# Shaping a minibinder for a Pseudomonas HU protein

A phenylalanine on a helix of the target, surrounded by alanines and a glycine, marks the middle of this binding site. Nonpolar strand residues lie to one side of it and a scattering of charged residues to the other. The target is an HU family DNA-binding protein from Pseudomonas, and the binder is a helical miniprotein of 87 residues.

Target sequence: MNKAQLIEQVAARAELSQAMAKKAVDAFIDGIKASLSTHTPVALVGFGRFETARRPARVGRDPRSGKPLKIPAAMTVKFRAGKAPKDAVRLNGEADAKTKPRK

Starting binder: SRPKRKIKEIIRLLKKLLKSKKFSKEQKEMIRELIKEIEKNGKNPFVVFAQVLYLLLMLIFLSPKSRKVSRKALKKVVNLFEKFKSQ

Folding the sequences together gives this model.
């Protein structure tokens, strides 16, 4: 699912115009991006948390030469799923015939 | 142009929602918890906007009874964010 498809789902489910749904989705995404660019986490209650993490510089090995290779420090983005999205994934798999009654 | 002023306006908007009879007790508690979070830790307007937009969308999806009130609040928050972004 891409951004345009998400906007269509928001418009349909929330009974919003496409224009308003786009503005809301854009504002939400922009807010997350801008917060993360300043290394500020975004906690969404019942959904999860977006955060940054620092990976320190380290020395690895070039797989071609076997020589030491300097790998620079980097900032990364992580998403930590909360209970609701984890349950949604699990229950869709558990809604199948796997949940059989037993004697 | 002050981030502090925009955050106060959002808090006022959320407190106004608490006065509506269209929200359940559970929904009002979610709104109260967000207000407390913003008052305690809401120094970054981008975080505040994202959290508030998420709450309002969730209220729109979960409750037909409060949908009109929540949509009206959502439009106000989007407009506030666009003004903040243009500065």
């Amino acid at each position: 699912m891409n951004k345009a498809q998400l906007i269509e789902q928001v418009a349909a489910r929330a009974e919003l115009s496409q224009a308003m749904a786009k503005k809301a989705v854009d504002a939400f995404i922009d807010g997350i991006k801008a917060s993360l660019s300043t290394h500020t986490p975004v906690a969404l209650v019942g959904f999860g948390r977006f955060e940054t993490a620092r990976r320190p510089a380290r020395v690895g090995r070039d797989p071609r030469s076997g020589k030491p290779l300097k790998i620079p420090a980097a900032m990364t983005v992580k998403f930590r799923a909360g209970k609701a999205p984890k349950d949604a994934v699990r229950l869709n798999g558990e809604a199948d015939a796997k949940t059989k009654p037993r004697k | 142009s002050r981030p502090k002023r925009k955050i106060k306006e959002i808090i006022r908007l959320l407190k106004k929602l608490l006065k509506s009879k269209k929200f359940s007790k559970e929904q009002k508690e979610m709104i109260r918890e967000l207000i407390k979070e913003i008052e305690k830790n809401g120094k970054n307007p981008f975080v505040v906007f994202a959290q508030v937009l998420y709450l309002l969308l969730m209220l729109i999806f979960l409750s037909p009874k409060s949908r009109k009130v929540s949509r009206k609040a959502l439009k106000k928050v989007v407009n506030l964010f666009e003004k903040f972004k243009s500065q």

Every structure and outcome here comes from computation, with no binding experiment behind it. Each step mutates the template, meaning the best binder so far, and is judged against it. Mutated positions always belong to the binder.

## 1. Y54→K, F61→P, R67→Y, K85→I

Y54 rests against target L44 and F47, and F61 against target V10 and R13. R67 grazes target residues 13 to 15, and K85 forms a salt bridge with target D30.

With these mutations in place, the binder is predicted to underperform the template. No reliable pose emerges. A charge in a nonpolar patch, a proline in a helix and a lost salt bridge are all plausible causes.

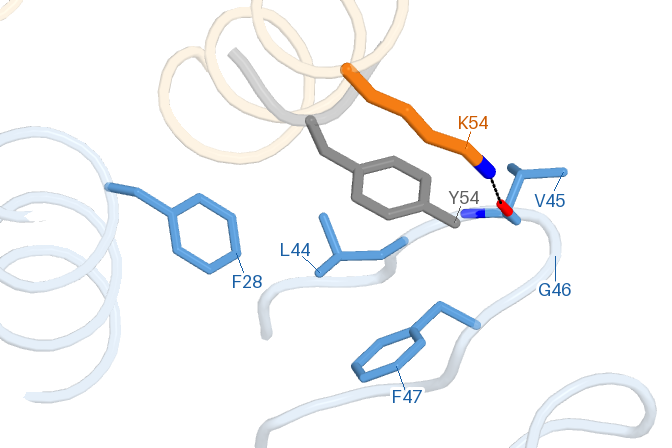
Y54→K near target F28, L44 and F47, with the old side chain gray, the new one orange and target residues blue. Dashes in these pictures mark polar contacts in a single prediction; the description keeps to bonds found in a majority of the models.

## 2. N44→T, L74→T, K75→L, K85→Y

N44 hydrogen-bonds to target T40. L74 and K75 lie against target A24 and M20 respectively, and K85 pairs with target D30.

The modelled binder may well hold the target less avidly, and it cannot be placed with confidence. Threonine at 74 offers less nonpolar surface and tyrosine at 85 cannot form a salt bridge, but no single mutation can be blamed.

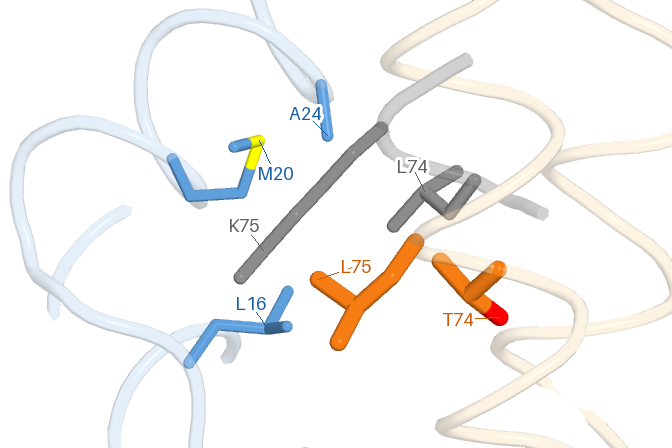
K75→L and L74→T near target L16, M20 and A24.

## 3. F81→Y

The ring of F81, on binder helix 4, sits against target A27 and D30.

Variant F81→Y behaves as a greatly improved binder in the prediction and becomes the template. Tyrosine keeps those contacts and adds a hydrogen bond to D30, so its hydroxyl probably suits this boundary between nonpolar and charged surface. The interface also shifts: binder M30, E33 and L34 reach target V45, while some helix 3 contacts drop away.

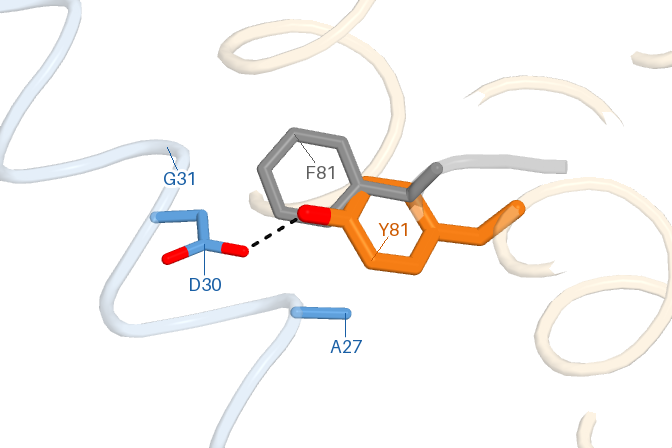
F81→Y beside target A27, D30 and G31.

## 4. Q51→F, F61→E, V78→L, N79→F

Q51 touches target V42 and hydrogen-bonds to the backbone of A43. F61 leans on target R13 and A14, V78 nestles among target M20, K23 and A24, and N79 only brushes M20.

Predicted binding worsens sharply, with no trustworthy pose. Phenylalanine cannot make the hydrogen bond of Q51, glutamate removes the ring at 61, and the larger side chains at 78 and 79 may crowd the target helix.

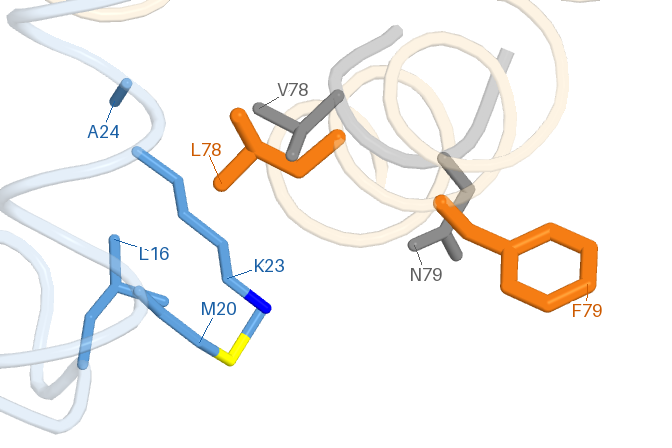
V78→L and N79→F near target M20, K23 and A24.

## 5. M58→R

M58, on binder helix 3, has no lasting contact with the target.

With M58→R in place, the computed binder falls behind the template. Arginine hydrogen-bonds to the backbone of target V45, but binder M30 and L34 lose V45, and binder E37 loses target A43. In these surroundings, the new bond may not repay the disturbance to helix 2.

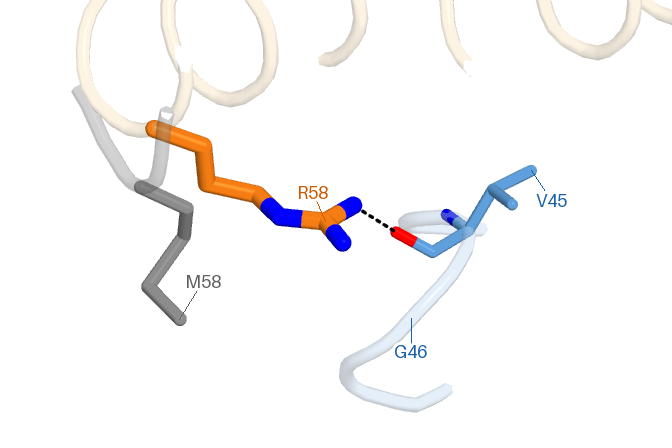
M58→R beside target V45 and G46.

## 6. V47→A, Y54→F, R71→Q

V47 contacts target A34, S35 and V42, and Y54 sits among target F28, L44 and F47. R71 lies along target E15 and L16, with a salt bridge to E15 and a hydrogen bond to the A14 backbone.

This binder is expected to bind more avidly, and it becomes the template. F54 keeps the same nonpolar neighbors, and Q71 hydrogen-bonds to the backbone of A14 and E15. A47 makes only glancing contact, while binder N44 gains hydrogen bonds to target T38 and T40. The smaller side chain may let that loop settle closer, though this step alone cannot assign credit.

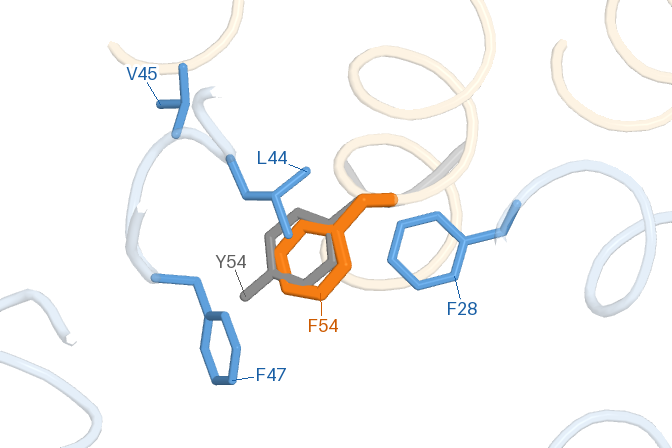
Y54→F among target F28, L44, V45 and F47.

## 7. L34→V, A50→Q, L53→F, L57→V

L34 touches target V45, and L57 skims target V10. A50 faces target F28 and G31, and L53 faces target A27 and F28.

The variant is modelled as a severely compromised binder, without a dependable pose. Positions 50 and 53 point straight at the target helix, so the added bulk may hold the partners apart. Shortening the leucines at 34 and 57 could also contribute.

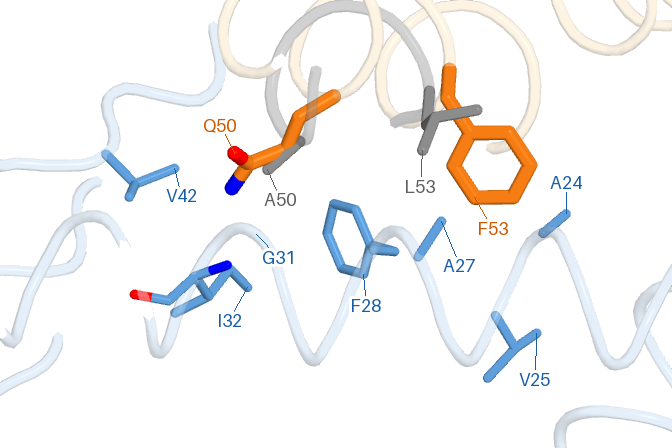
A50→Q and L53→F near target A27, F28 and G31.

## 8. L53→I

L53 lies across target A27 and F28.

Predicted binding holds, and the template stays. Isoleucine contacts target A24 and A27 instead, and binder E82 slips off target K23. This spot seems to accept either aliphatic shape at the same size.

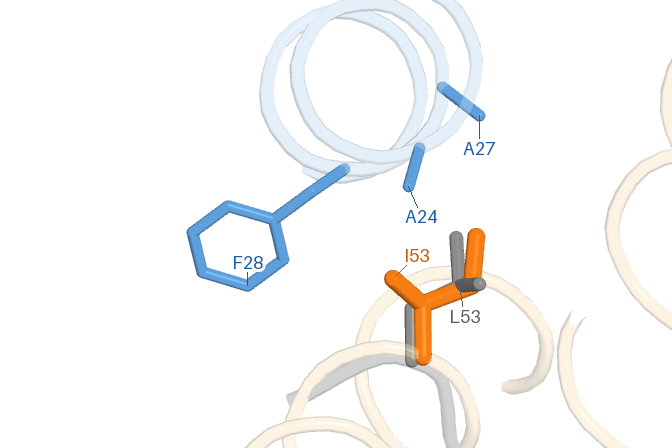
L53→I beside target A24, A27 and F28.

## 9. A47→V

A47 lightly brushes target G31, S35 and residues 40 to 42.

With valine restored, the binder is predicted to trail the template. V47 presses on target S35 and V42, but binder N44 loses its contact with S35 and its hydrogen bonds to T38 and T40. This single change supports alanine's role in step 6: filling the space appears to cost the neighboring loop its hold.

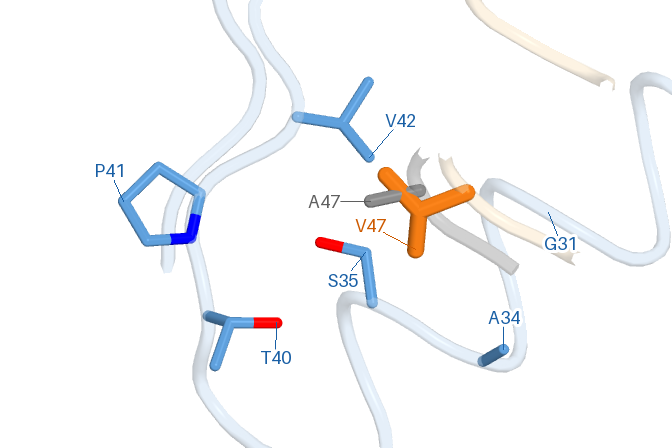
A47→V near target S35, T40 and V42.

## 10. E9→K

E9, on binder helix 1, makes no steady contact with the target.

The binder is expected to bind much as before, so the template is kept. Lysine also stays out of the interface, which probably explains why reversing the charge matters so little.

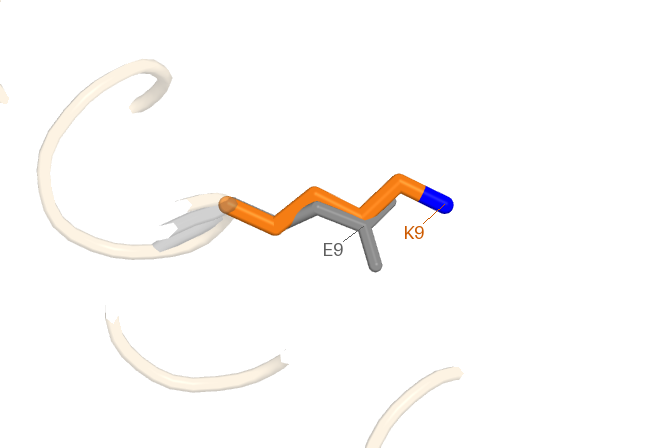
E9→K, with no target residue close enough to draw.

## 11. P64→K

P64 sits in the loop between binder helices 3 and 4, without a persistent target contact.

In the prediction, variant P64→K is equivalent to the template and is not adopted. Lysine finds no partner, and the loop apparently manages without proline's rigidity.

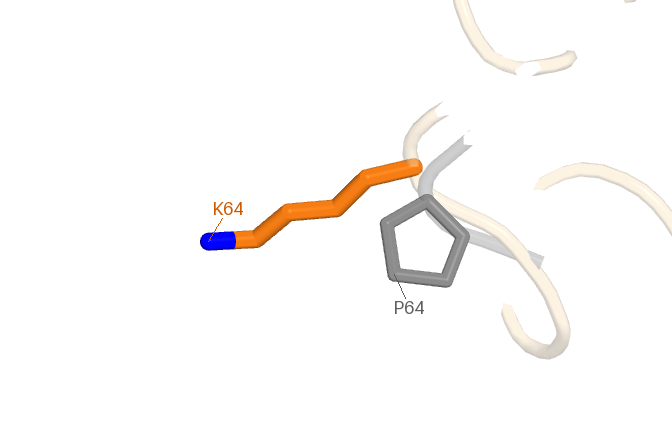
P64→K, with no target residue within drawing range.

## 12. A47→V, Q71→R, Y81→F

A47 sits loosely near target S35 and V42, Q71 bonds to the backbone of target A14 and E15, and Y81 rests on target A27 and D30.

Computed binding worsens greatly. V47 again comes with the loss of the N44 hydrogen bonds, and F81 retains only A27. R71 recovers its salt bridge to E15, while binder R67 ends up near the like-charged target R13. The drop exceeds that of A47→V alone, consistent with the value of tyrosine in step 3, though the share of position 71 is unresolved.

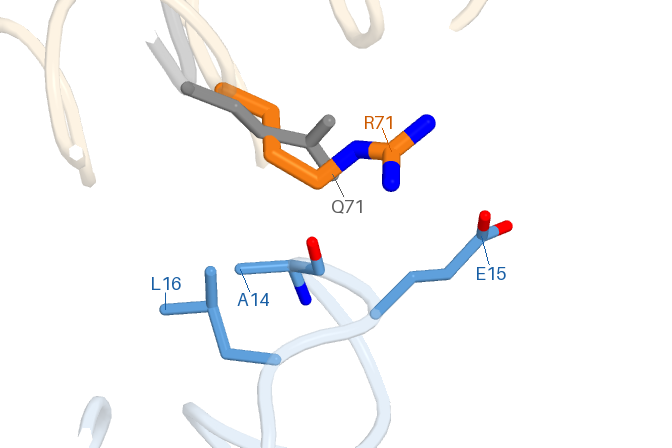
Q71→R beside target A14, E15 and L16.

## 13. L13→Y, L34→E, L53→I, M58→R

Binder L13 has no steady target contact. L34 touches target V45, L53 covers target A27 and F28, and M58 grazes target V45 and G46.

With these mutations in place, the binder is predicted to outperform the template and replaces it. Y13 stays out of the interface, I53 keeps A27 and F28, and E34 barely reaches the target. R58 bonds to the V45 backbone, which binder E37 now joins in contacting V45.

M58→R alone hurt in step 5, on an earlier template, and L53→I alone was neutral. Perhaps glutamate at 34 accommodates the arginine better than leucine does, but nothing isolates that pairing.

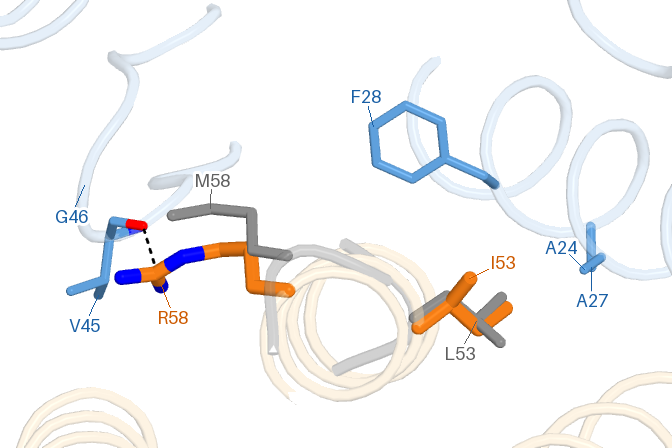
L53→I and M58→R with target A27, F28, V45 and G46.

## 14. E37→Y, F46→Y, K75→L

E37 lies against target A43 and V45, F46 against target G31 and A34, and K75 against target M20.

Modelled avidity is about the same, and the template stands. Y37 keeps only A43, Y46 extends to S35, and L75 still meets M20, suggesting that lysine serves there through its hydrocarbon stem. Small gains and losses may cancel.

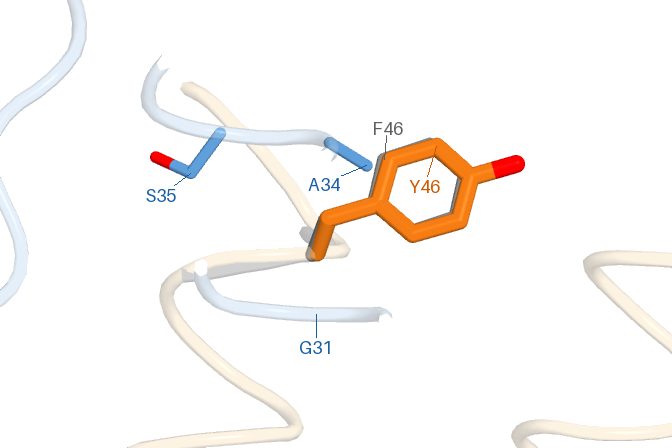
F46→Y beside target G31, A34 and S35.

## 15. I60→Y, R67→H, E82→Q

I60 touches target A14, R67 forms a salt bridge with target E15, and E82 just reaches target K23.

The variant behaves as a weaker binder in the prediction. Y60 hydrogen-bonds to E15 and the A14 backbone, but H67 scarcely touches E15, and Q82 remains marginal. The new bonds may not compensate for the lost charge pair.

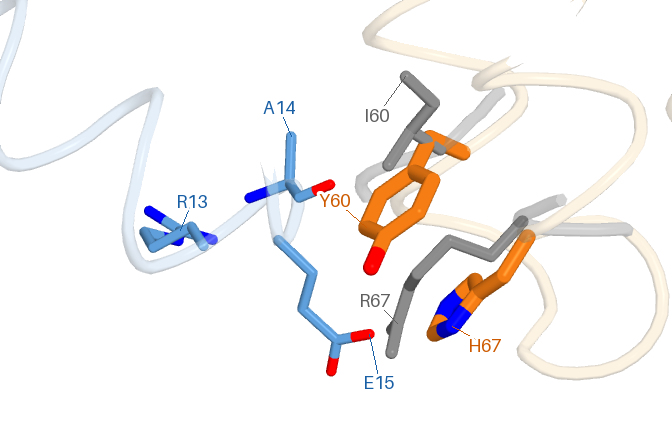
I60→Y and R67→H near target R13, A14 and E15.

## 16. E33→K, A47→V, F61→L

E33 rests on target V45, A47 skims target S35 and V42, and F61 spans target R13 and A14.

Predicted binding worsens. K33 keeps V45, while L61 retains only R13. V47 again presses on S35 and V42 as binder N44 loses S35, T38 and T40. The echo of step 9 makes valine the leading suspect.

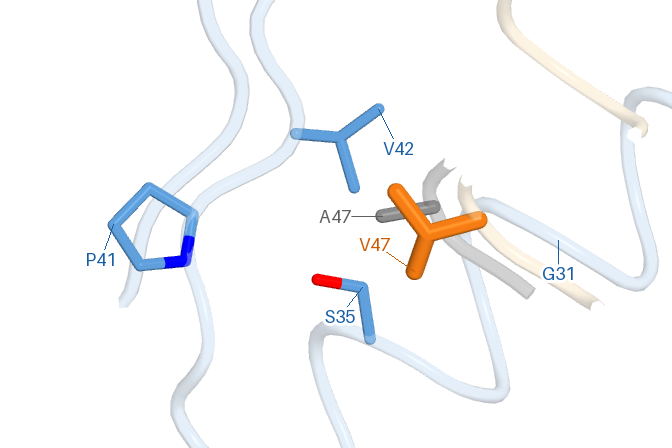
A47→V near target G31, S35, P41 and V42.

## What this target wants

The best design is that of step 13, which carries L13→Y, L34→E, V47→A, L53→I, Y54→F, M58→R, R71→Q and F81→Y. It is predicted to bind far better than the starting binder, with a confidently modelled interface.

Final binder: SRPKRKIKEIIRYLKKLLKSKKFSKEQKEMIREEIKEIEKNGKNPFAVFAQVIFLLLRLIFLSPKSRKVSQKALKKVVNLYEKFKSQ

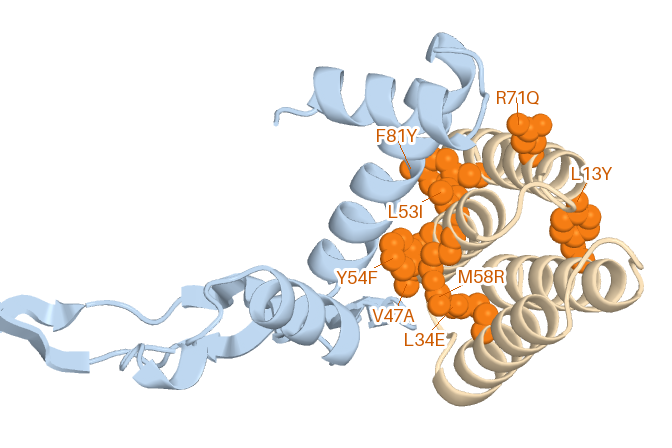
The final complex, with the target pale blue, the binder pale orange and side chains that differ from the start as orange spheres.

The predictions favor a closely fitted nonpolar center on binder helix 3: alanine at 50 and leucine or isoleucine at 53 against target F28 and its helix, with an aromatic ring at 54 beside target L44 and F47. Position 47 does best as alanine, apparently leaving binder N44 room to bond near target T38.

On helix 4, tyrosine at 81 gives the clearest single gain, although its hydrogen bond to target D30 does not persist in later models. Binder L74, K75 and V78 cover the target helix from M20 to A24.

Polar side chains finish the edges, though they are supported mainly by changes made in groups. Binder R67 and K85 pair with target E15 and D30, and Q51 and Q71 bond to target backbone. R58 does too, but is favored only in the company it has in step 13.

The predictions argue against valine at 47 and, less directly, against bulk at 50 and 53, charge at 54, and losing the ring at 61 or the edge salt bridges. Changes away from the interface, at 9 and 64, bring no predicted gain.